The starting design is an antibody Fv that sits against a mostly helical face of a nitrogen regulatory protein PII-like protein from Gammaproteobacteria.

Target sequence: MKEIKAYIRAHRTDAVIDALTALPDLPAIAVVPLKEIAHGVDGGRLRTVDMVKLEIDVADAQVEPVVDALLAAARTGAGHPGDGKIQISDVAASVDIASGRRV

Starting antibody: VH: QVQLVQSGAEVKKPGSSVKVSCKASGGNFSRYVISWVRQAPGQGLEYLGWIYVPVGQTKYNEKFKGRVTITADKSTSTAYMELSSLRSEDTAVYYCARLFGLSSDPDEDESYWGQGTMVTVSS VL: DVVMTQSPLSLPVTLGQPASISCRSSQSLENVLGIIKLYWFQQRPGQSPRRLIYKVSNRDSGVPDRFSGSGSGTDFTLKISRVEAEDVGVYYCMQDLNHTITFGQGTKLEIK

Residues are numbered sequentially along each chain, without an antibody numbering scheme. Every structure and binding effect described here is a computed prediction rather than a measurement.

The heavy-chain CDR-H2 loop covers a largely nonpolar patch that includes target Ala19, Ala22, Leu23, Pro65, Ala69 and Ala72. Beside it, heavy-chain Arg31 hydrogen-bonds to the backbone of target Ala72. CDR-H3 and the light chain meet a more polar stretch, where heavy-chain Asp105 forms a salt bridge with target Arg12, and light-chain Lys37 forms another with target Asp18.

Each round mutates the best design so far, called the parent, and is judged against it.

## Round 1: Heavy-chain Tyr52Phe

What happens when heavy-chain Tyr52Phe removes a hydroxyl from CDR-H2? Predicted binding is improved, and this design becomes the parent. Tyrosine rests against target Ala19, while phenylalanine also reaches Ala69 and Ala72, although heavy-chain Leu102 loses touch with target Ala15. Alanine side chains offer a hydroxyl no partner, so a purely nonpolar ring probably suits them better.

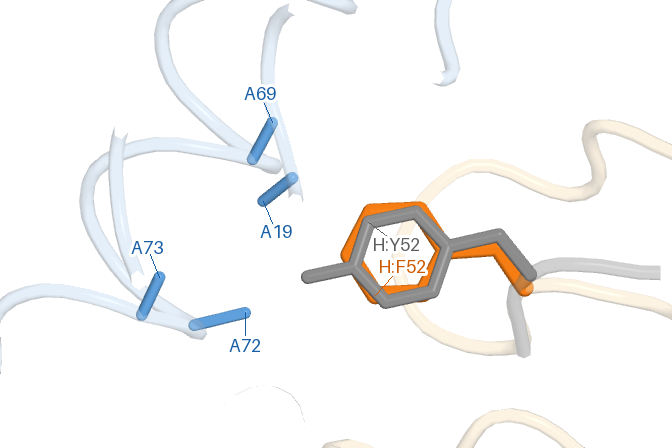
Heavy-chain Tyr52Phe, with the old side chain in gray, the new one in orange, and target Ala19, Ala69, Ala72 and Ala73 in blue. Throughout, dashed lines are the polar contacts of just the one model drawn; the text counts only contacts that most of the models share.

## Round 2: Heavy-chain Gln57Trp

How does a bulky ring fare farther along CDR-H2, with heavy-chain Gln57Trp? It is expected to reduce affinity. Tryptophan trades glutamine's contact with target Pro24 for Leu23, Pro65 and Ala69, and heavy-chain Val55 loses target Leu23. The ring may be competing for surface that its neighbor already covers.

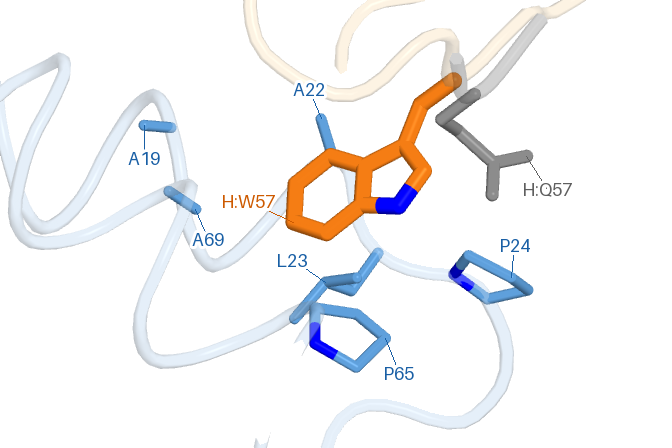
Heavy-chain Gln57Trp near target Leu23, Pro24, Pro65 and Ala69.

## Round 3: Heavy-chain Pro54Val

What does replacing the CDR-H2 proline through heavy-chain Pro54Val do? The mutation is predicted to be advantageous and is carried forward. Proline lies against target Ala72, whereas valine leans on Asp68. That exchange alone does not explain the gain, but releasing proline's backbone constraint may let the loop settle more comfortably.

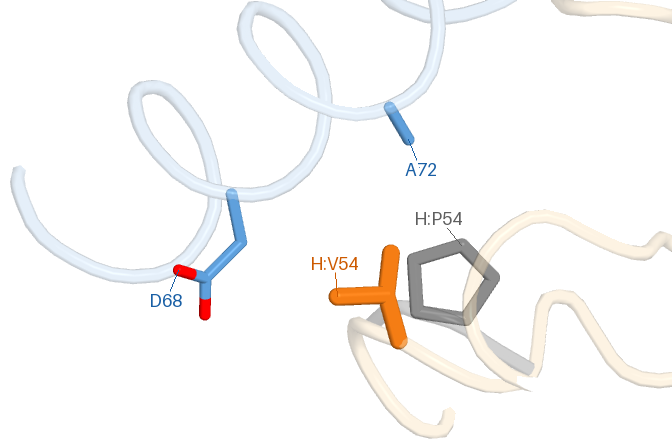
Heavy-chain Pro54Val beside target Asp68 and Ala72.

## Round 4: Heavy-chain Val55Tyr

And an aromatic next door, with heavy-chain Val55Tyr? This is predicted to be severely damaging. Valine nestles against target Leu23 and Pro65. Tyrosine keeps Leu23 but swaps Pro65 for Asp68 and Ala69, while heavy-chain Glu108 picks up target Gly77. The ring is probably too large for the space valine occupies.

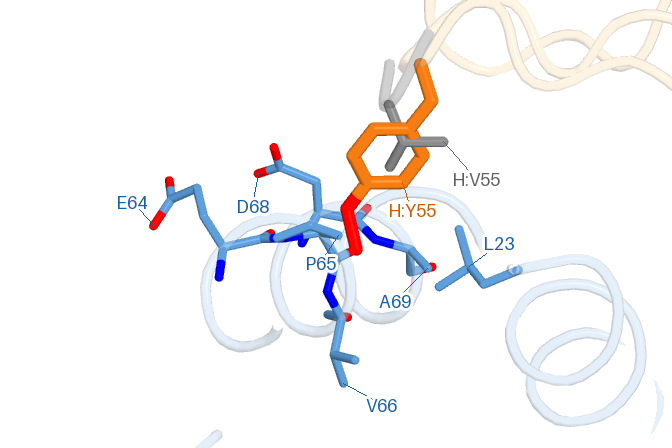
Heavy-chain Val55Tyr among target Leu23, Pro65, Asp68 and Ala69.

## Round 5: Heavy-chain Val55Met

How does a flexible side chain compare, in heavy-chain Val55Met? Predicted binding is sharply reduced. Methionine retains target Leu23 and Pro65 and adds Ala69, so lost packing at this position is no explanation. Heavy-chain position 55 may need a compact shape, and light-chain His99 also stops pressing against target Thr21.

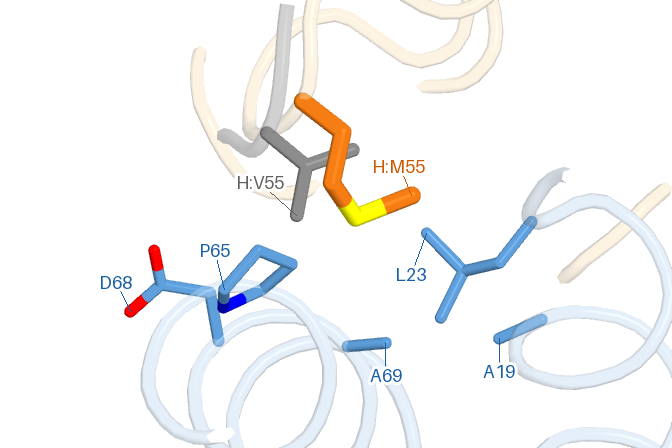
Heavy-chain Val55Met with target Leu23, Pro65 and Ala69.

## Round 6: Heavy-chain Phe52Ser and Ser104Val

What comes of pairing heavy-chain Phe52Ser with Ser104Val in CDR-H3? Together they are predicted to destabilize the complex greatly. Ser52 gives up the ring's contacts with target Ala19, Ala69 and Ala72. Position 104 only grazes the target, at Arg12 and Ala15 before and His11 afterward. Losing the ring is the likelier cause, though the pair cannot establish that.

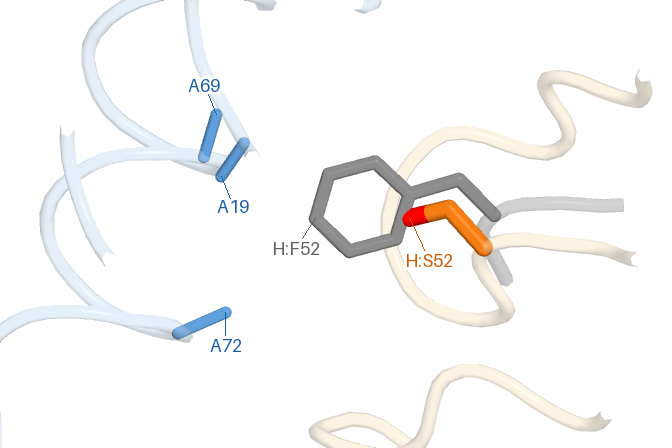
Heavy-chain Phe52Ser facing target Ala19, Ala69 and Ala72.

## Round 7: Heavy-chain Val54Lys

What if heavy-chain Val54Lys brings a positive charge into CDR-H2? Affinity is expected to fall steeply. Lysine keeps valine's contact with target Asp68 and adds Ala72, but forms no salt bridge. Partly shielding a charge from water without pairing it is costly, which may contribute here.

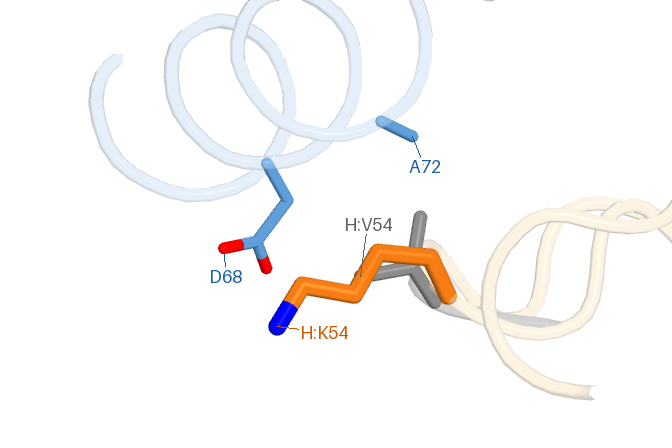
Heavy-chain Val54Lys next to target Asp68 and Ala72.

## Round 8: Heavy-chain Leu102Phe

How does CDR-H3 respond to heavy-chain Leu102Phe? The mutation is predicted to be tolerated, with binding about unchanged, so the parent keeps leucine. Phenylalanine preserves the contact with target Asp18 and adds Ala19, while heavy-chain Ser104 gains a hydrogen bond to the target's His11 backbone. These additions bring no clear net benefit.

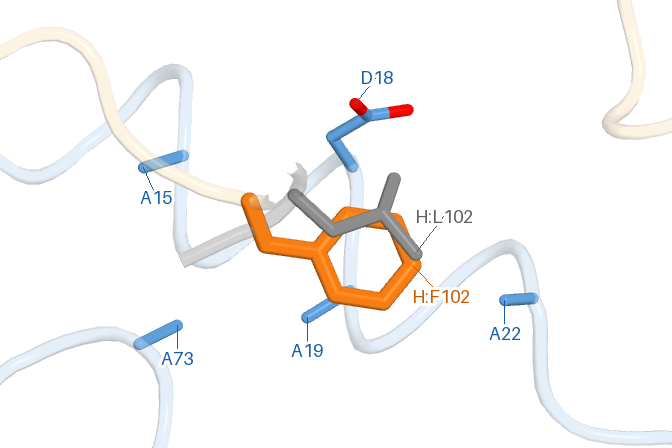
Heavy-chain Leu102Phe alongside target Ala15, Asp18 and Ala19.

## Round 9: Heavy-chain Arg31Met and Leu102Tyr

What about heavy-chain Arg31Met in CDR-H1 together with heavy-chain Leu102Tyr? The pair is predicted to be harmful. Tyr102 spreads beyond target Asp18 to Ala15, Ala19 and Ala73, and its backbone hydrogen-bonds to Arg12. Met31 still touches target Ala72 and removes a positive charge near Arg12, but loses arginine's hydrogen bonds to the backbone of Ala72, Arg75 and Gly77. That loss plausibly outweighs the gains.

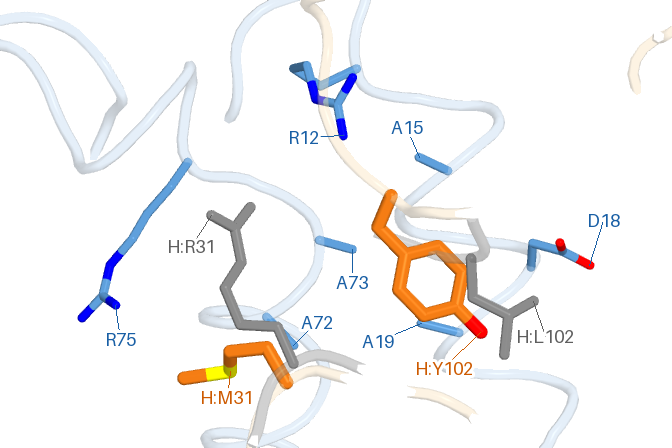
Heavy-chain Arg31Met and Leu102Tyr near target Arg12, Asp18, Ala72 and Arg75, with the old binder overlaid on the new pose.

## Round 10: Heavy-chain Gln57Tyr

Does heavy-chain Gln57Tyr suit CDR-H2? Predicted binding is reduced. Tyrosine keeps target Pro24 and adds Ala22, while heavy-chain Leu102 gains a contact with target Ala73 and a backbone hydrogen bond to Arg12. The contacts do not account for the decline, but both tyrosine and tryptophan trail glutamine here.

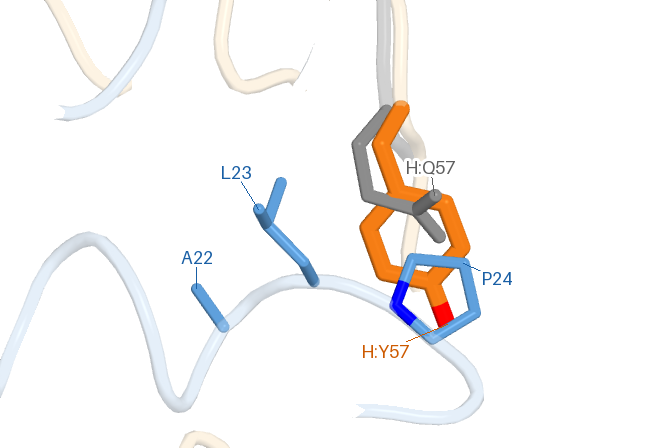
Heavy-chain Gln57Tyr by target Ala22, Leu23 and Pro24.

## Round 11: Light-chain Lys55Tyr

What follows when light-chain Lys55Tyr exchanges a charge for a ring in CDR-L2? The change is predicted to destabilize the complex. Lysine forms a salt bridge with target Asp14, whereas tyrosine finds no lasting contact. The missing charge pair is the simplest explanation.

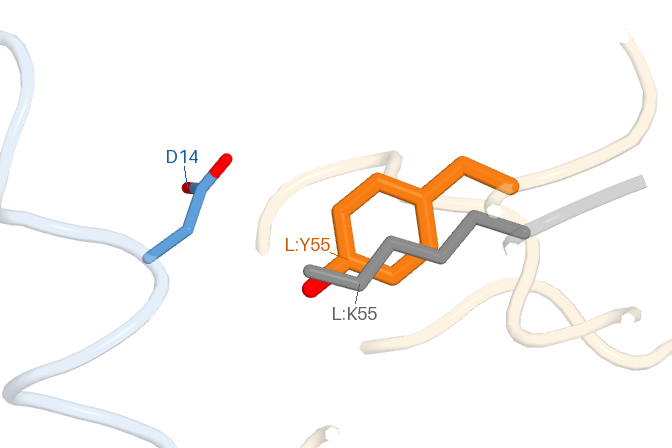
Light-chain Lys55Tyr opposite target Asp14.

## Round 12: Heavy-chain Val54His

How does a polar ring do in CDR-H2, with heavy-chain Val54His? It is predicted to be very harmful. Histidine keeps target Asp68, hydrogen-bonds to its backbone and reaches Ala72. Elsewhere, heavy-chain Gln57 loses target Pro24 and heavy-chain Glu108 gains target Gly77. These shifts suggest that accommodating the ring disturbs the wider fit.

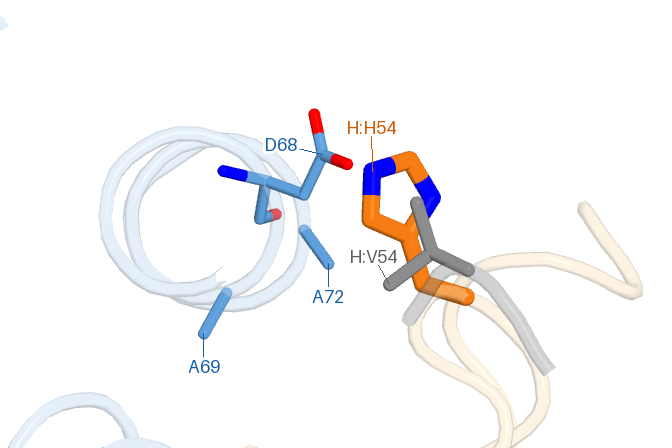
Heavy-chain Val54His against target Asp68, Ala69 and Ala72.

## Round 13: Heavy-chain Val54Arg

What does the longer reach of heavy-chain Val54Arg bring? It is expected to reduce affinity greatly. Where valine simply touches target Asp68, arginine adds a salt bridge to it, a hydrogen bond to its backbone, and packing against Leu71 and Ala72. Repulsion from nearby target Arg75 may matter, but excess size better fits the shared result for lysine, histidine and arginine.

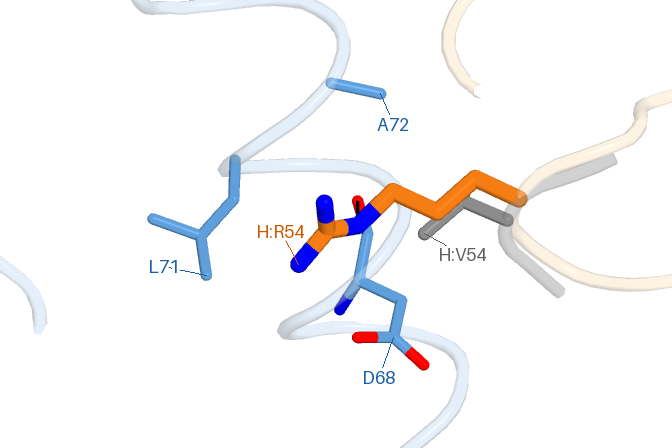
Heavy-chain Val54Arg with target Asp68, Leu71 and Ala72.

## Round 14: Heavy-chain Gly101Pro and Leu102Phe

What happens when heavy-chain Gly101Pro and Leu102Phe arrive together in CDR-H3? They are expected to enhance affinity, and both join the parent. Glycine has no stable target contact, and proline only brushes Ala15 and Asp18. Phe102 extends leucine's packing from target Asp18 to Ala15 and Ala19.

Because Leu102Phe alone is neutral in the same parent, the gain appears to need proline, by itself or in combination. It may stiffen the loop in a shape that seats the ring.

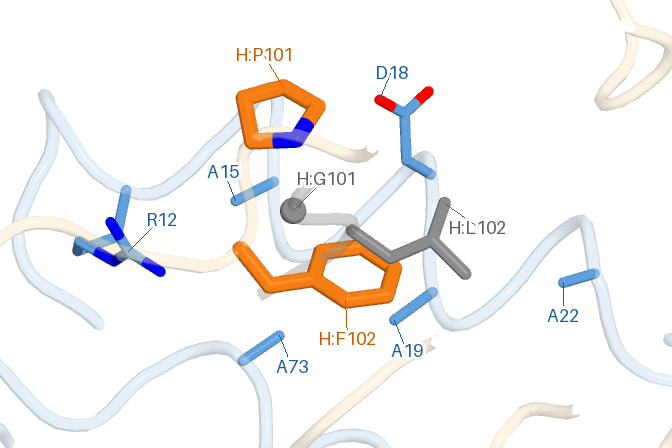
Heavy-chain Gly101Pro and Leu102Phe over target Ala15, Asp18 and Ala19.

## Round 15: Heavy-chain Val55Ala

How does a smaller side chain fare, with heavy-chain Val55Ala? The mutation is predicted to be damaging. Valine's packing against target Leu23 and Pro65 dwindles to a glancing contact with Leu23. Alongside the tyrosine and methionine results, this suggests a space that valine fills well.

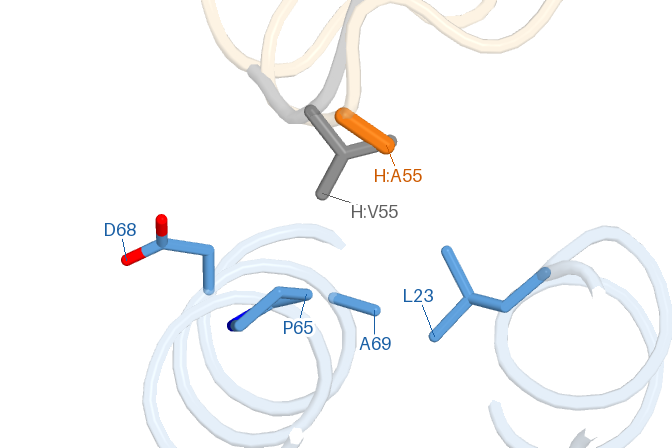
Heavy-chain Val55Ala near target Leu23 and Pro65.

## Round 16: Heavy-chain Val54Pro

What if heavy-chain Val54Pro restores the starting residue in the current parent? Predicted binding is reduced. The contact moves from target Asp68 back to Ala72, mirroring round 3. The preference for valine thus survives the changes in CDR-H3.

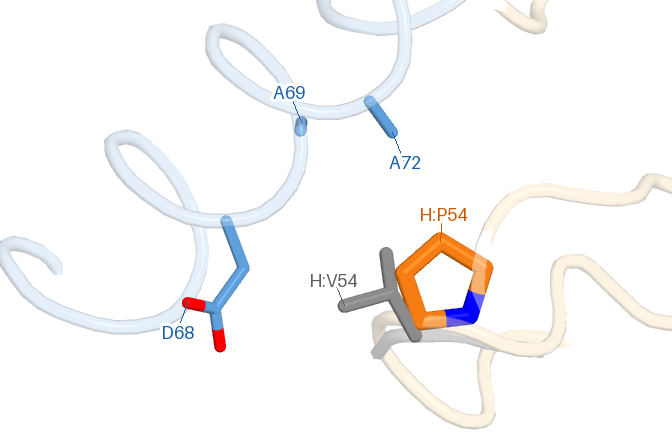
Heavy-chain Val54Pro beside target Asp68, Ala69 and Ala72.

## Round 17: Heavy-chain Phe102Tyr and light-chain Lys55Asn

How do heavy-chain Phe102Tyr and light-chain Lys55Asn combine? They are predicted to destabilize the complex severely. Tyrosine keeps target Ala15 and Ala19 but trades Asp18 for Ala73. Asparagine only skims target Asp14, so the salt bridge disappears. Round 11 suggests that this loss matters, though the added hydroxyl may share the blame.

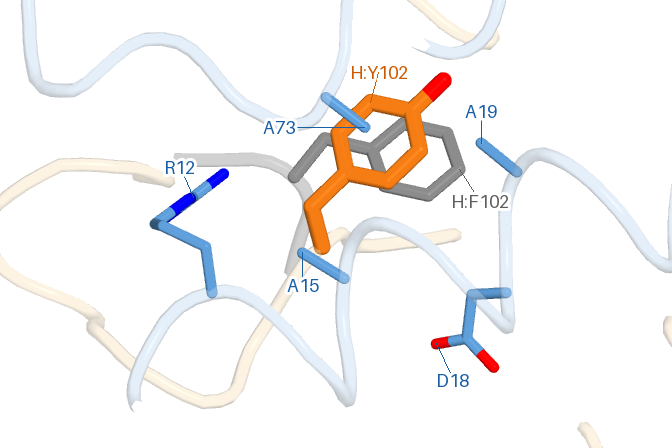
Heavy-chain Phe102Tyr among target Ala15, Asp18, Ala19 and Ala73.

## Round 18: Heavy-chain Arg31Met and light-chain His99Ile

What results from heavy-chain Arg31Met plus light-chain His99Ile in CDR-L3? The combination is expected to reduce affinity. Met31 stays against target Ala72, and Ile99 touches target Asp18, Thr21 and Ala22. Gone, however, are arginine's hydrogen bonds to the target backbone and histidine's to Thr21 and the Asp18 backbone. Light-chain Leu33 also gains target Asp14, while heavy-chain Phe102 loses target Asp18. Packing seems a poor substitute for those bonds, although neither mutation is tested alone.

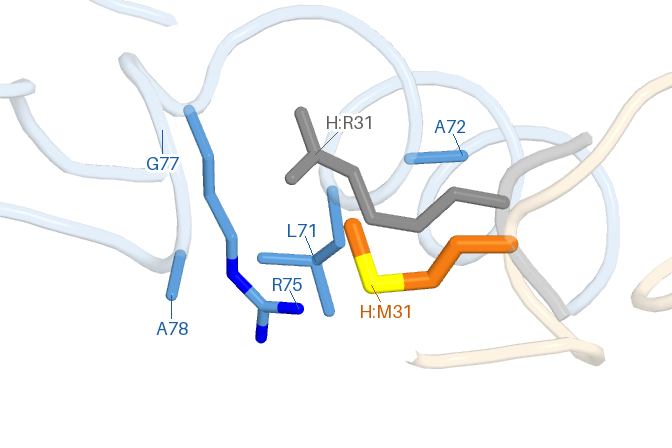
Heavy-chain Arg31Met by target Ala72, Arg75 and Gly77.

## What this target wants

The best design is the parent from round 14, carrying heavy-chain Tyr52Phe, Pro54Val, Gly101Pro and Leu102Phe. Its predicted binding is greatly improved over the start, and its interface is modelled with confidence.

Final antibody: VH: QVQLVQSGAEVKKPGSSVKVSCKASGGNFSRYVISWVRQAPGQGLEYLGWIFVVVGQTKYNEKFKGRVTITADKSTSTAYMELSSLRSEDTAVYYCARLFPFSSDPDEDESYWGQGTMVTVSS VL: DVVMTQSPLSLPVTLGQPASISCRSSQSLENVLGIIKLYWFQQRPGQSPRRLIYKVSNRDSGVPDRFSGSGSGTDFTLKISRVEAEDVGVYYCMQDLNHTITFGQGTKLEIK

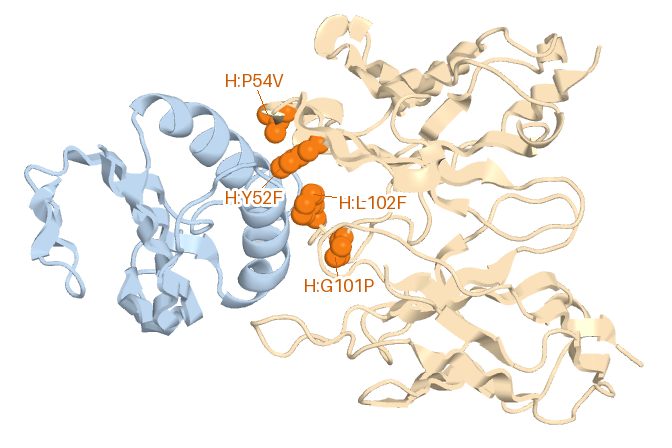
The whole final complex, with the target in pale blue, the binder in pale orange, and side chains that differ from the start as orange spheres.

On the target's alanine-rich helices, the predictions favor closely fitted nonpolar side chains. Heavy-chain Phe52 covers target Ala19, Ala69 and Ala72, and heavy-chain Phe102, preceded by Pro101, covers target Ala15, Asp18 and Ala19. Compact, branched valine is the best residue tried at both heavy-chain positions 54 and 55.

Around that core, the predictions favor keeping polar partners. Light-chain Lys37 and Lys55 supply positive charge to the acidic patch of target Asp14 and Asp18. Heavy-chain Arg31 and light-chain His99 provide hydrogen bonds that appear worth preserving, although that evidence comes from paired mutations.

The changes to avoid, by these predictions, are bulk or proline at heavy-chain 54, larger or smaller side chains at heavy-chain 55, large aromatics at heavy-chain 57, and loss of the charge at light-chain 55. Extra contacts, even a new salt bridge, do not reliably improve predicted binding on this surface, where the size and shape of a side chain seem to matter more.